Sequence changes in a minibinder against a bacterial HTH cro/C1-type domain-containing protein

The target was a bacterial HTH cro/C1-type domain-containing protein.

Target sequence: MPLEEEDLPSRLARNIRTLRETRGATQAQLSKLAGVPRATWANLESGTSNPTLSVLHRVASALQVSLEELVAKPRASARHYPRDSLTTRVRGAGQLRKLLPDPLPGMEFDRVELPSGVRITGVPHTPGTREYLACESGELVLVASGERFLLKPGDVVVFRGDQKHSYENPGTRTAVGYSVVLLAPPL

Starting binder sequence: MTTRERFERLRRFLKRYQADLPEGREIVESLEYLARTDSPVVLFLVYIMAEYNVRRLRRLMRAAQ

All structures and binding outcomes described here were computed, and none rests on an experimental measurement.

Trial 1. Changing binder Val42 to Lys in the starting design, the first template, was predicted to make binding far weaker. Val42, on helix 3, had rested against target Tyr178, and the variant could not be placed reliably on the target. The likely cause was the cost of burying a long, charged side chain where a small nonpolar one had fitted.

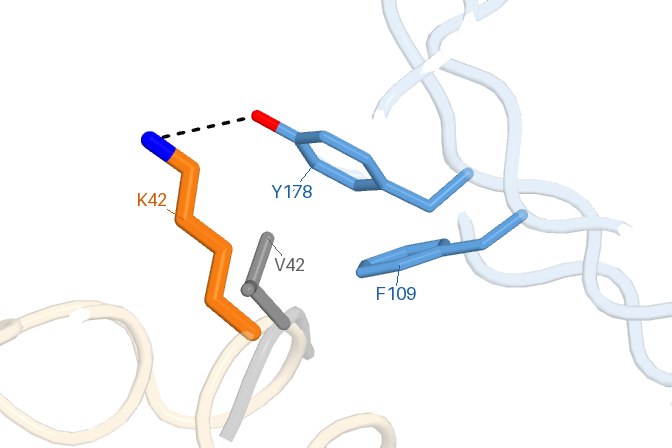
Binder Val42 to Lys near target Phe109 and Tyr178, with the old side chain in gray, the new one in orange and target residues in blue. Only one of the repeated predictions is pictured each time, with dashes for its possible hydrogen bonds; only those that persist from model to model count as bonds in the text.

Trial 2. Binder Glu23 to Tyr and Val41 to Arg together sent computed binding sharply down. Glu23 had lain against target Pro105, and Val41 against target Ala134 and Gly154, but the variant had no well-defined bound position. Arginine may have been too large and polar for the space around Val41, although the two changes were not separated.

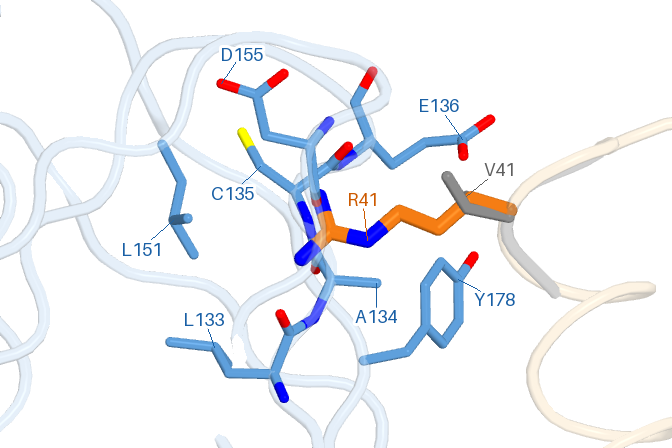
Binder Val41 to Arg, laid onto the template's pose, near target Ala134, Glu136 and Tyr178.

Trial 3. With Tyr33 to Arg and Asn53 to Gln, the binder was predicted to bind better. Tyr33 had packed against target Tyr81 and hydrogen-bonded to its backbone, whereas Arg33 only grazed target Leu99, Leu100 and Pro101. Gln53 kept the contact with target Met107 and added a hydrogen bond to the backbone of Pro105, plausibly because it is one methylene longer than asparagine. Binder Tyr52 and Arg56 gained contacts with target Gly106 and Pro105, respectively, while binder Leu34 and Met49 lost those with target Leu99 and Leu100. Neither change could be credited alone, and both entered the template.

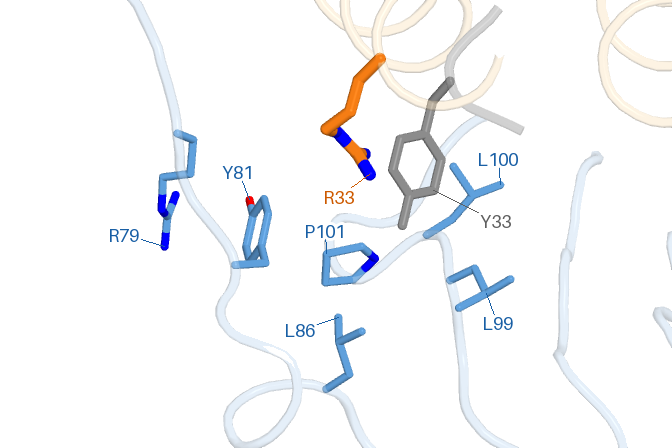
Binder Tyr33 to Arg, with target Tyr81, Leu99, Leu100 and Pro101.

Trial 4. The binder carrying Leu45 to Lys was predicted to bind far worse. Leu45 had sat among target Phe109, Tyr132, Ala134, Tyr178 and Val180, on a hydrophobic face formed by the target's strands. No dependable complex emerged with lysine, probably because its charged group would have to shed water there without a compensating partner.

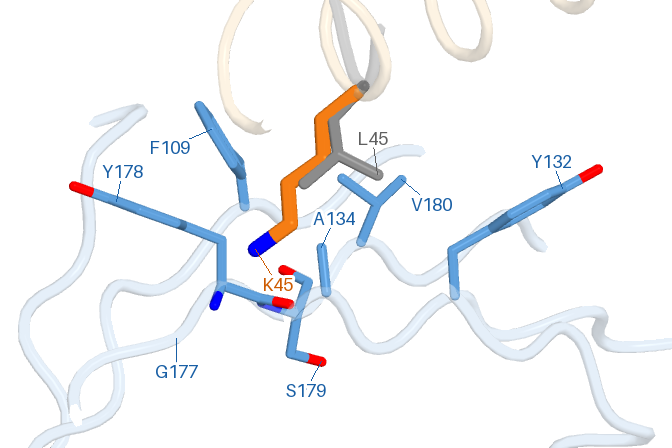
Binder Leu45 to Lys, superimposed on the template's pose, among target Phe109, Tyr132, Ala134, Tyr178 and Val180.

Trial 5. Binder Val42 to Thr combined with Ile48 to Leu lowered computed binding greatly. The original residues had contacted target Tyr178 and Tyr132, respectively, and the variant's position on the target was uncertain. Both changes look conservative, but threonine puts a hydroxyl in place of a methyl, and leucine moves a branch point. Either could have disturbed a close fit against the aromatic rings.

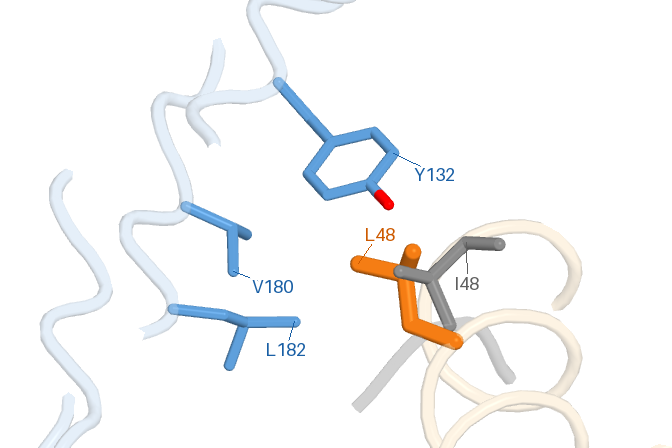
Binder Ile48 to Leu, with target Tyr132, Val180 and Leu182.

Trial 6. Changing Leu45 to Val and Tyr52 to Val gave a binder predicted to bind much more weakly. Leu45 had reached into the hydrophobic face, while Tyr52 had touched target Gly106, Met107 and Leu182 and hydrogen-bonded to the backbone of Leu183. No convincing bound arrangement remained. Valine is nonpolar but short, which suggested that hydrophobicity alone was insufficient at one or both positions.

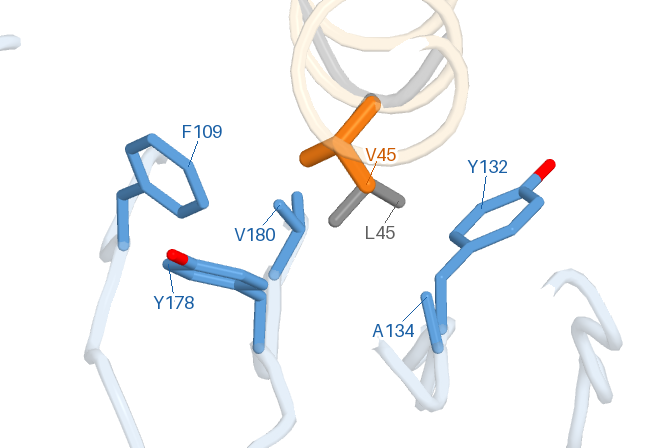
Binder Leu45 to Val, laid onto the template's pose, with target Phe109, Tyr132, Ala134, Tyr178 and Val180.

Trial 7. On changing binder Met49 to Phe, computed binding fell steeply. Met49 had fitted against target Met107, Phe109 and Val180, and the variant could not be positioned with confidence. Since phenylalanine is also hydrophobic, shape was the likelier problem: a rigid ring may not enter a space that a flexible, unbranched chain can follow.

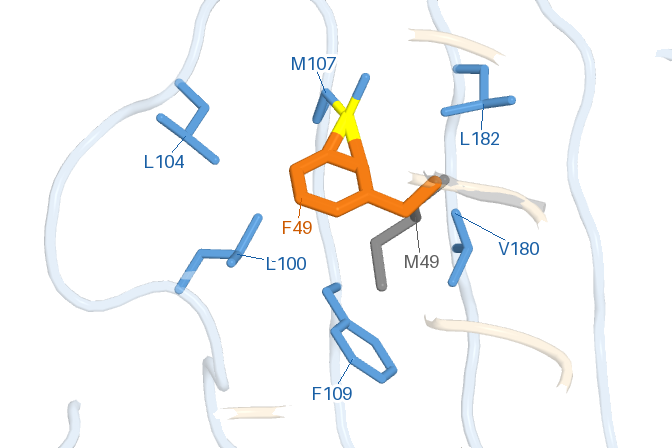
Binder Met49 to Phe, with target Met107, Phe109 and Val180.

Trial 8. Binder Lys15 to Asp and Met49 to Lys were together predicted to make binding far worse. Lys15, on helix 1, had made no consistent contact with the target, and the variant lacked a reliable binding mode. Placing a charge in the nonpolar surroundings of Met49 was the more probable cause, though aspartate might also have destabilized helix 1.

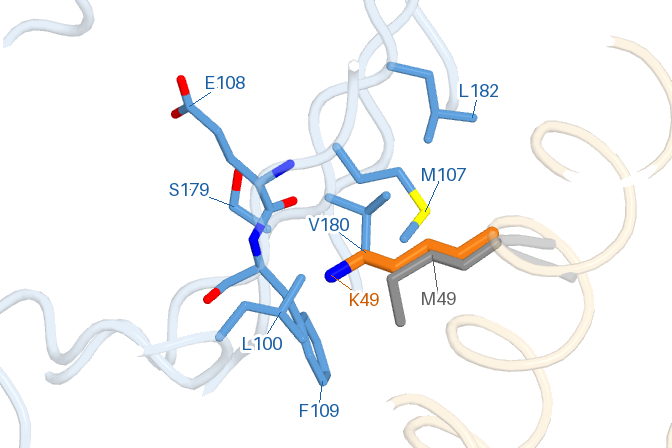
Binder Met49 to Lys, superimposed on the template's pose, near target Leu100, Met107, Phe109 and Val180.

Trial 9. With Tyr52 to Asp and Met61 to Arg, the binder was predicted to bind far more weakly. Its placement was too uncertain to assign new contacts. Met61 had not steadily engaged the target, so the loss more plausibly arose at position 52, where a short carboxylate could hardly replace the ring against target Leu182 or the hydrogen bond to target Leu183.

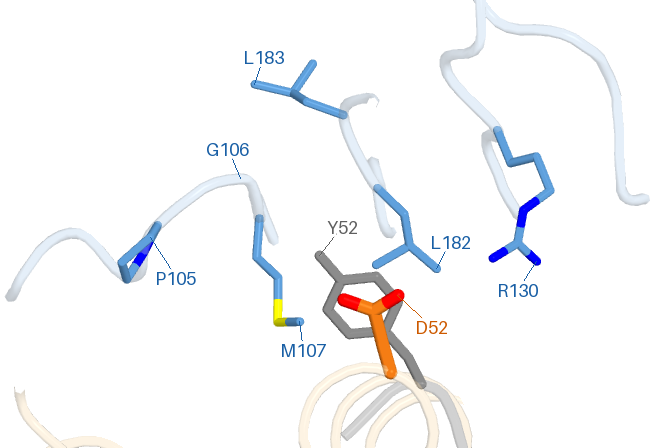
Binder Tyr52 to Asp, with target Gly106, Met107, Leu182 and Leu183.

Trial 10. The single binder change Glu23 to Lys raised computed binding. This loop residue still lay against target Pro105 and now also hydrogen-bonded to the backbone of Pro103, while binder Arg56 lost its contact with target Pro105. Lysine can donate a hydrogen bond to a backbone carbonyl, which charged glutamate cannot, and this may have contributed to the gain. Lys23 was carried into the template.

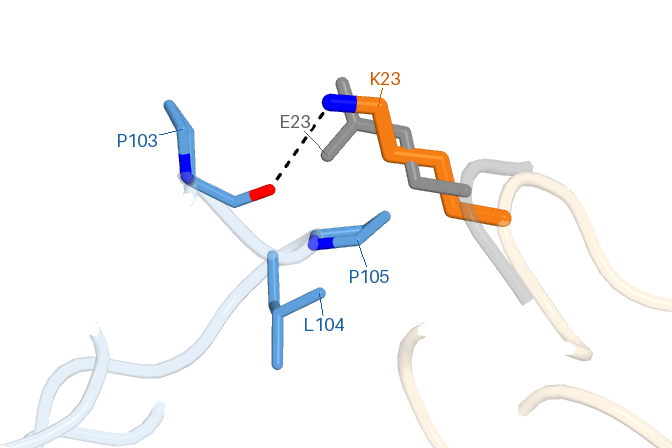
Binder Glu23 to Lys, with target Pro103, Leu104 and Pro105.

Trial 11. Changing binder Tyr52 to His was predicted to weaken binding. In this template, Tyr52 had packed against target Gly106, Leu182 and Leu183 and hydrogen-bonded to the backbones of Gly106 and Leu183. His52 retained only the Leu182 contact. The smaller ring apparently offered some packing but lacked the reach to bridge the two target loops.

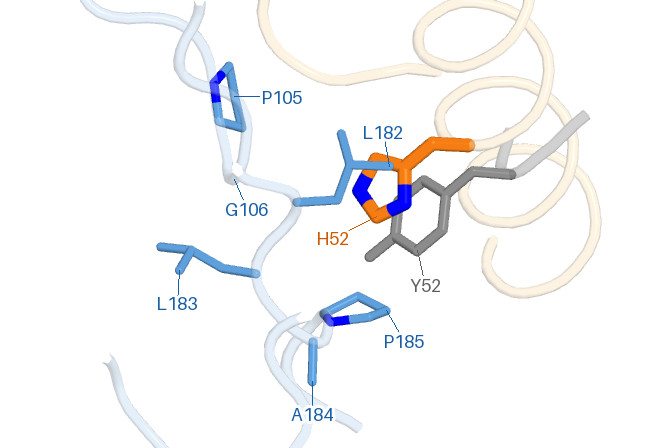
Binder Tyr52 to His, with target Gly106, Leu182 and Leu183.

Trial 12. After binder Ser39 to Glu and Arg59 to Gln, computed binding went down. Ser39, in the loop before helix 3, had hydrogen-bonded to target Glu136, whereas Glu39 pressed a negative charge against it. Position 59 only brushed the target's C-terminal end before and after, and binder Val41 gained a contact with target Ala134. Exchanging a hydrogen bond for repulsion seemed the best explanation, though it was not tested alone.

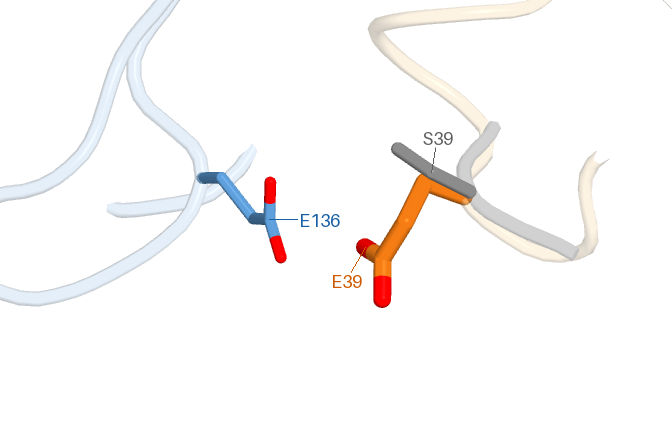
Binder Ser39 to Glu beside target Glu136.

Trial 13. The binder with Ile27 to Met and Arg33 to Ile was predicted to bind much worse. On helix 2, Ile27 had covered target Leu104 and Pro105, but Met27 met only Leu104. Arg33 had leaned on target Tyr81 in this template's model, whereas Ile33 found no lasting contact. Binder Lys23 also lost its interactions with target Pro103 and Pro105, and binder Leu34 its contact with target Leu100. The pair appeared to loosen the hold along this target loop.

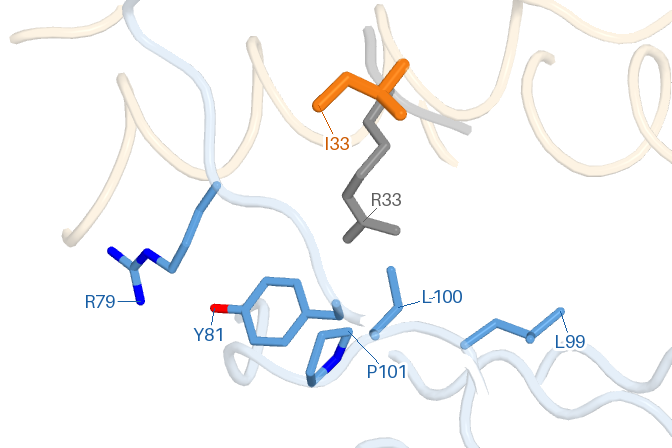
Binder Arg33 to Ile, with target Tyr81, Leu99, Leu100 and Pro101.

Trial 14. Binder Gln53 to Met caused a large drop in computed binding. Methionine preserved the packing against target Met107 but lost the hydrogen bond to the backbone of Pro105. Elsewhere, binder Leu34 lost contact with target Leu100, and binder Val41 exchanged target Tyr178 for Ala134. Together with trial 3, this suggested that position 53 benefited from an amide on a chain long enough to reach the target backbone.

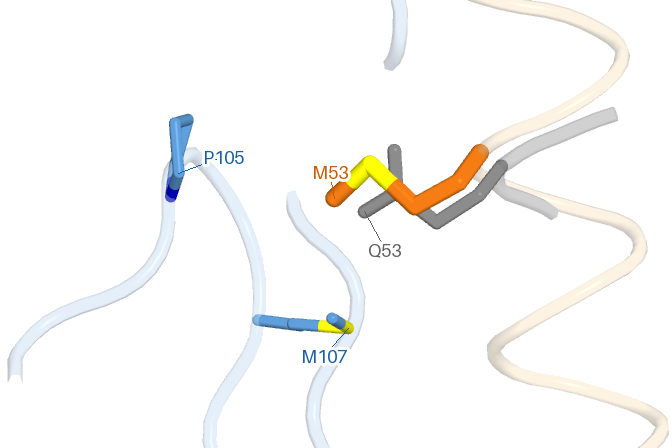
Binder Gln53 to Met, with target Pro105 and Met107.

Trial 15. Changing binder Glu26 to Gln left computed binding essentially unchanged, and the template kept Glu26. This helix 2 residue had only skimmed target Leu104, and glutamine made similarly marginal contact with target Asp102 and Leu104. The charge at this peripheral position seemed to matter little.

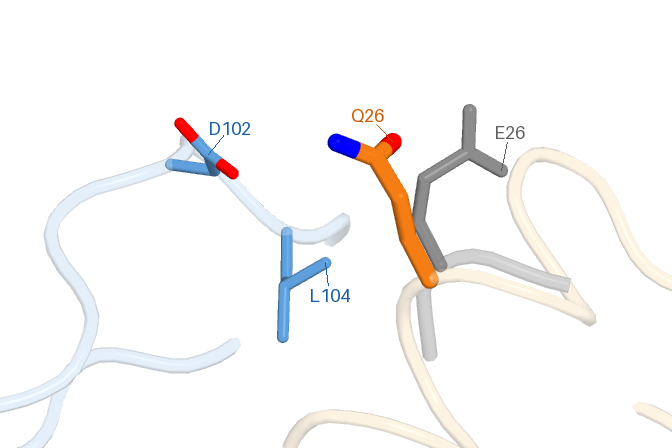
Binder Glu26 to Gln, with target Asp102 and Leu104.

Trial 16. With Phe13 to Glu and Ser30 to Ala, the binder was predicted to bind more tightly. Position 13, on helix 1, had no steady target contact in either form, and position 30 lightly touched target Leu100 and Leu104 in both. The contacts therefore did not explain the gain. Alanine favors helices more than serine does and may have steadied helix 2, but its effect was not isolated. Both changes joined the template.

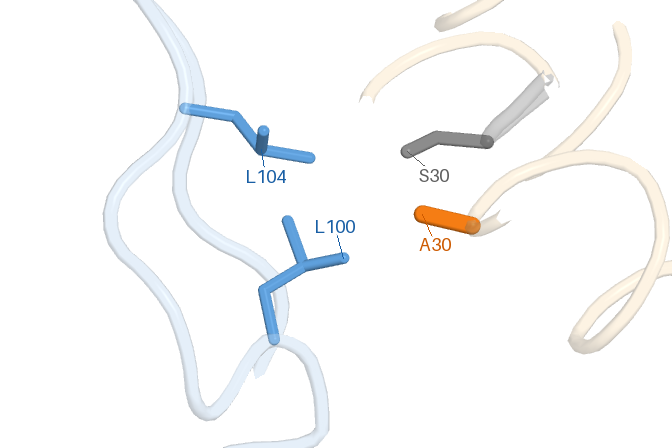
Binder Ser30 to Ala, with target Leu100 and Leu104.

Trial 17. Binder Arg33 to Glu together with Tyr52 to Glu drove computed binding far down. Arg33 had made only glancing contact with target Leu99, Leu100 and Pro101, while Tyr52 had bridged the backbones of target Gly106 and Leu183. No trustworthy complex was obtained. Loss of the tyrosine was a likely cause, consistent with the other replacements at position 52, although Glu33 may have contributed.

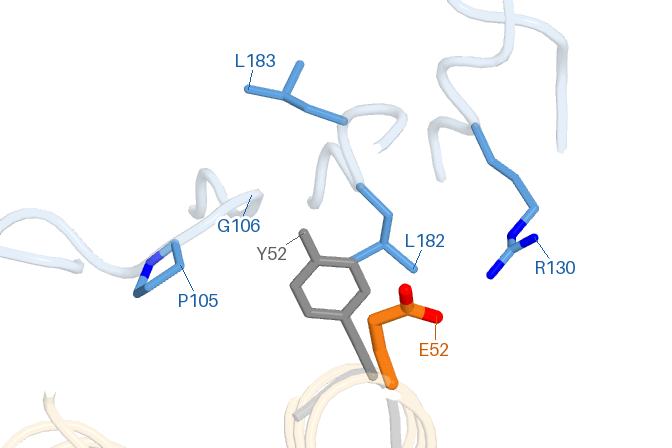
Binder Tyr52 to Glu, with target Gly106, Arg130, Leu182 and Leu183.

Trial 18. The binder carrying Glu29 to Asp and Ser39 to Asp was predicted to bind far more weakly. Position 29 went from no regular contact to a faint one with target Ser77. Asp39 replaced the hydrogen bond to target Glu136 with a nearby like charge. Binder Val41 also lost its packing against target Glu136 and Tyr178, as did binder Leu45 against target Ala134. As in trial 12, repulsion was a plausible cause, though aspartate at position 29 could also have weakened helix 2.

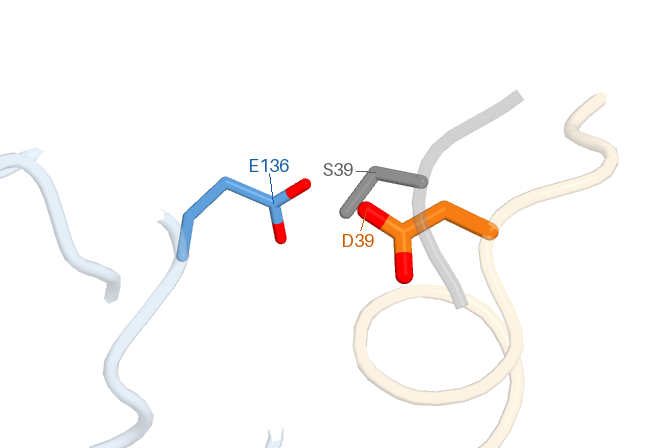
Binder Ser39 to Asp beside target Glu136.

The best design was the template from trial 16, which was predicted to bind far better than the starting design and had a confidently modelled interface. It carried Phe13 to Glu, Glu23 to Lys, Ser30 to Ala, Tyr33 to Arg and Asn53 to Gln.

Final binder sequence: MTTRERFERLRRELKRYQADLPKGREIVEALERLARTDSPVVLFLVYIMAEYQVRRLRRLMRAAQ

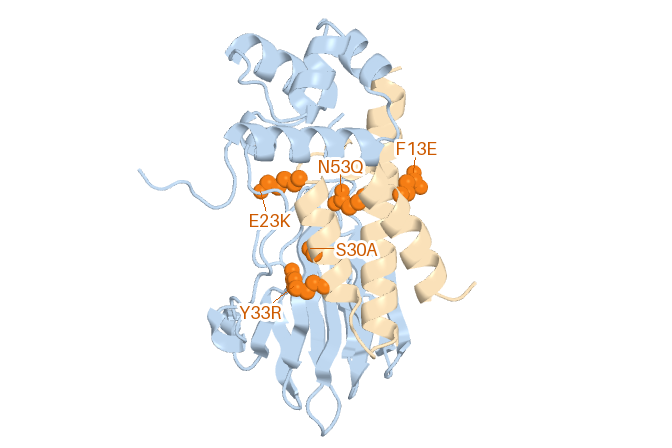
The whole final complex, with the target in pale blue, the binder in pale orange and side chains that differ from the start as orange spheres.

Overall, the predictions favored a binder whose helix 3 laid closely fitting nonpolar side chains across the target's strands. Binder Leu45 occupied the center, among target Phe109, Tyr132, Ala134, Tyr178 and Val180, with the flexible binder Met49 beside it against target Met107, Phe109 and Val180. Binder Val41 and Val42 met target Tyr178, and binder Ile48 met target Tyr132. Binder Phe44, which was never varied, covered target Val156.

Around this core, the predictions favored side chains able to form hydrogen bonds: a tyrosine at binder position 52 spanning the backbones of target Gly106 and Leu183, a glutamine at 53 reaching the backbone of target Pro105, and a small, neutral serine at 39 beside target Glu136. Binder Ile27 added packing against target Leu104 and Pro105, and binder Leu34 against target Phe109. Lysine was preferred to glutamate at binder position 23, next to target Pro105, although its hydrogen bond to target Pro103 did not persist in the final model.

The predictions disfavored charge within the hydrophobic core, a rigid ring at binder position 49, smaller side chains at 52 and loss of the amide at 53. On the evidence of paired changes, they also argued against an acidic residue at 39 and against assuming that conservative substitutions in the core would be tolerated.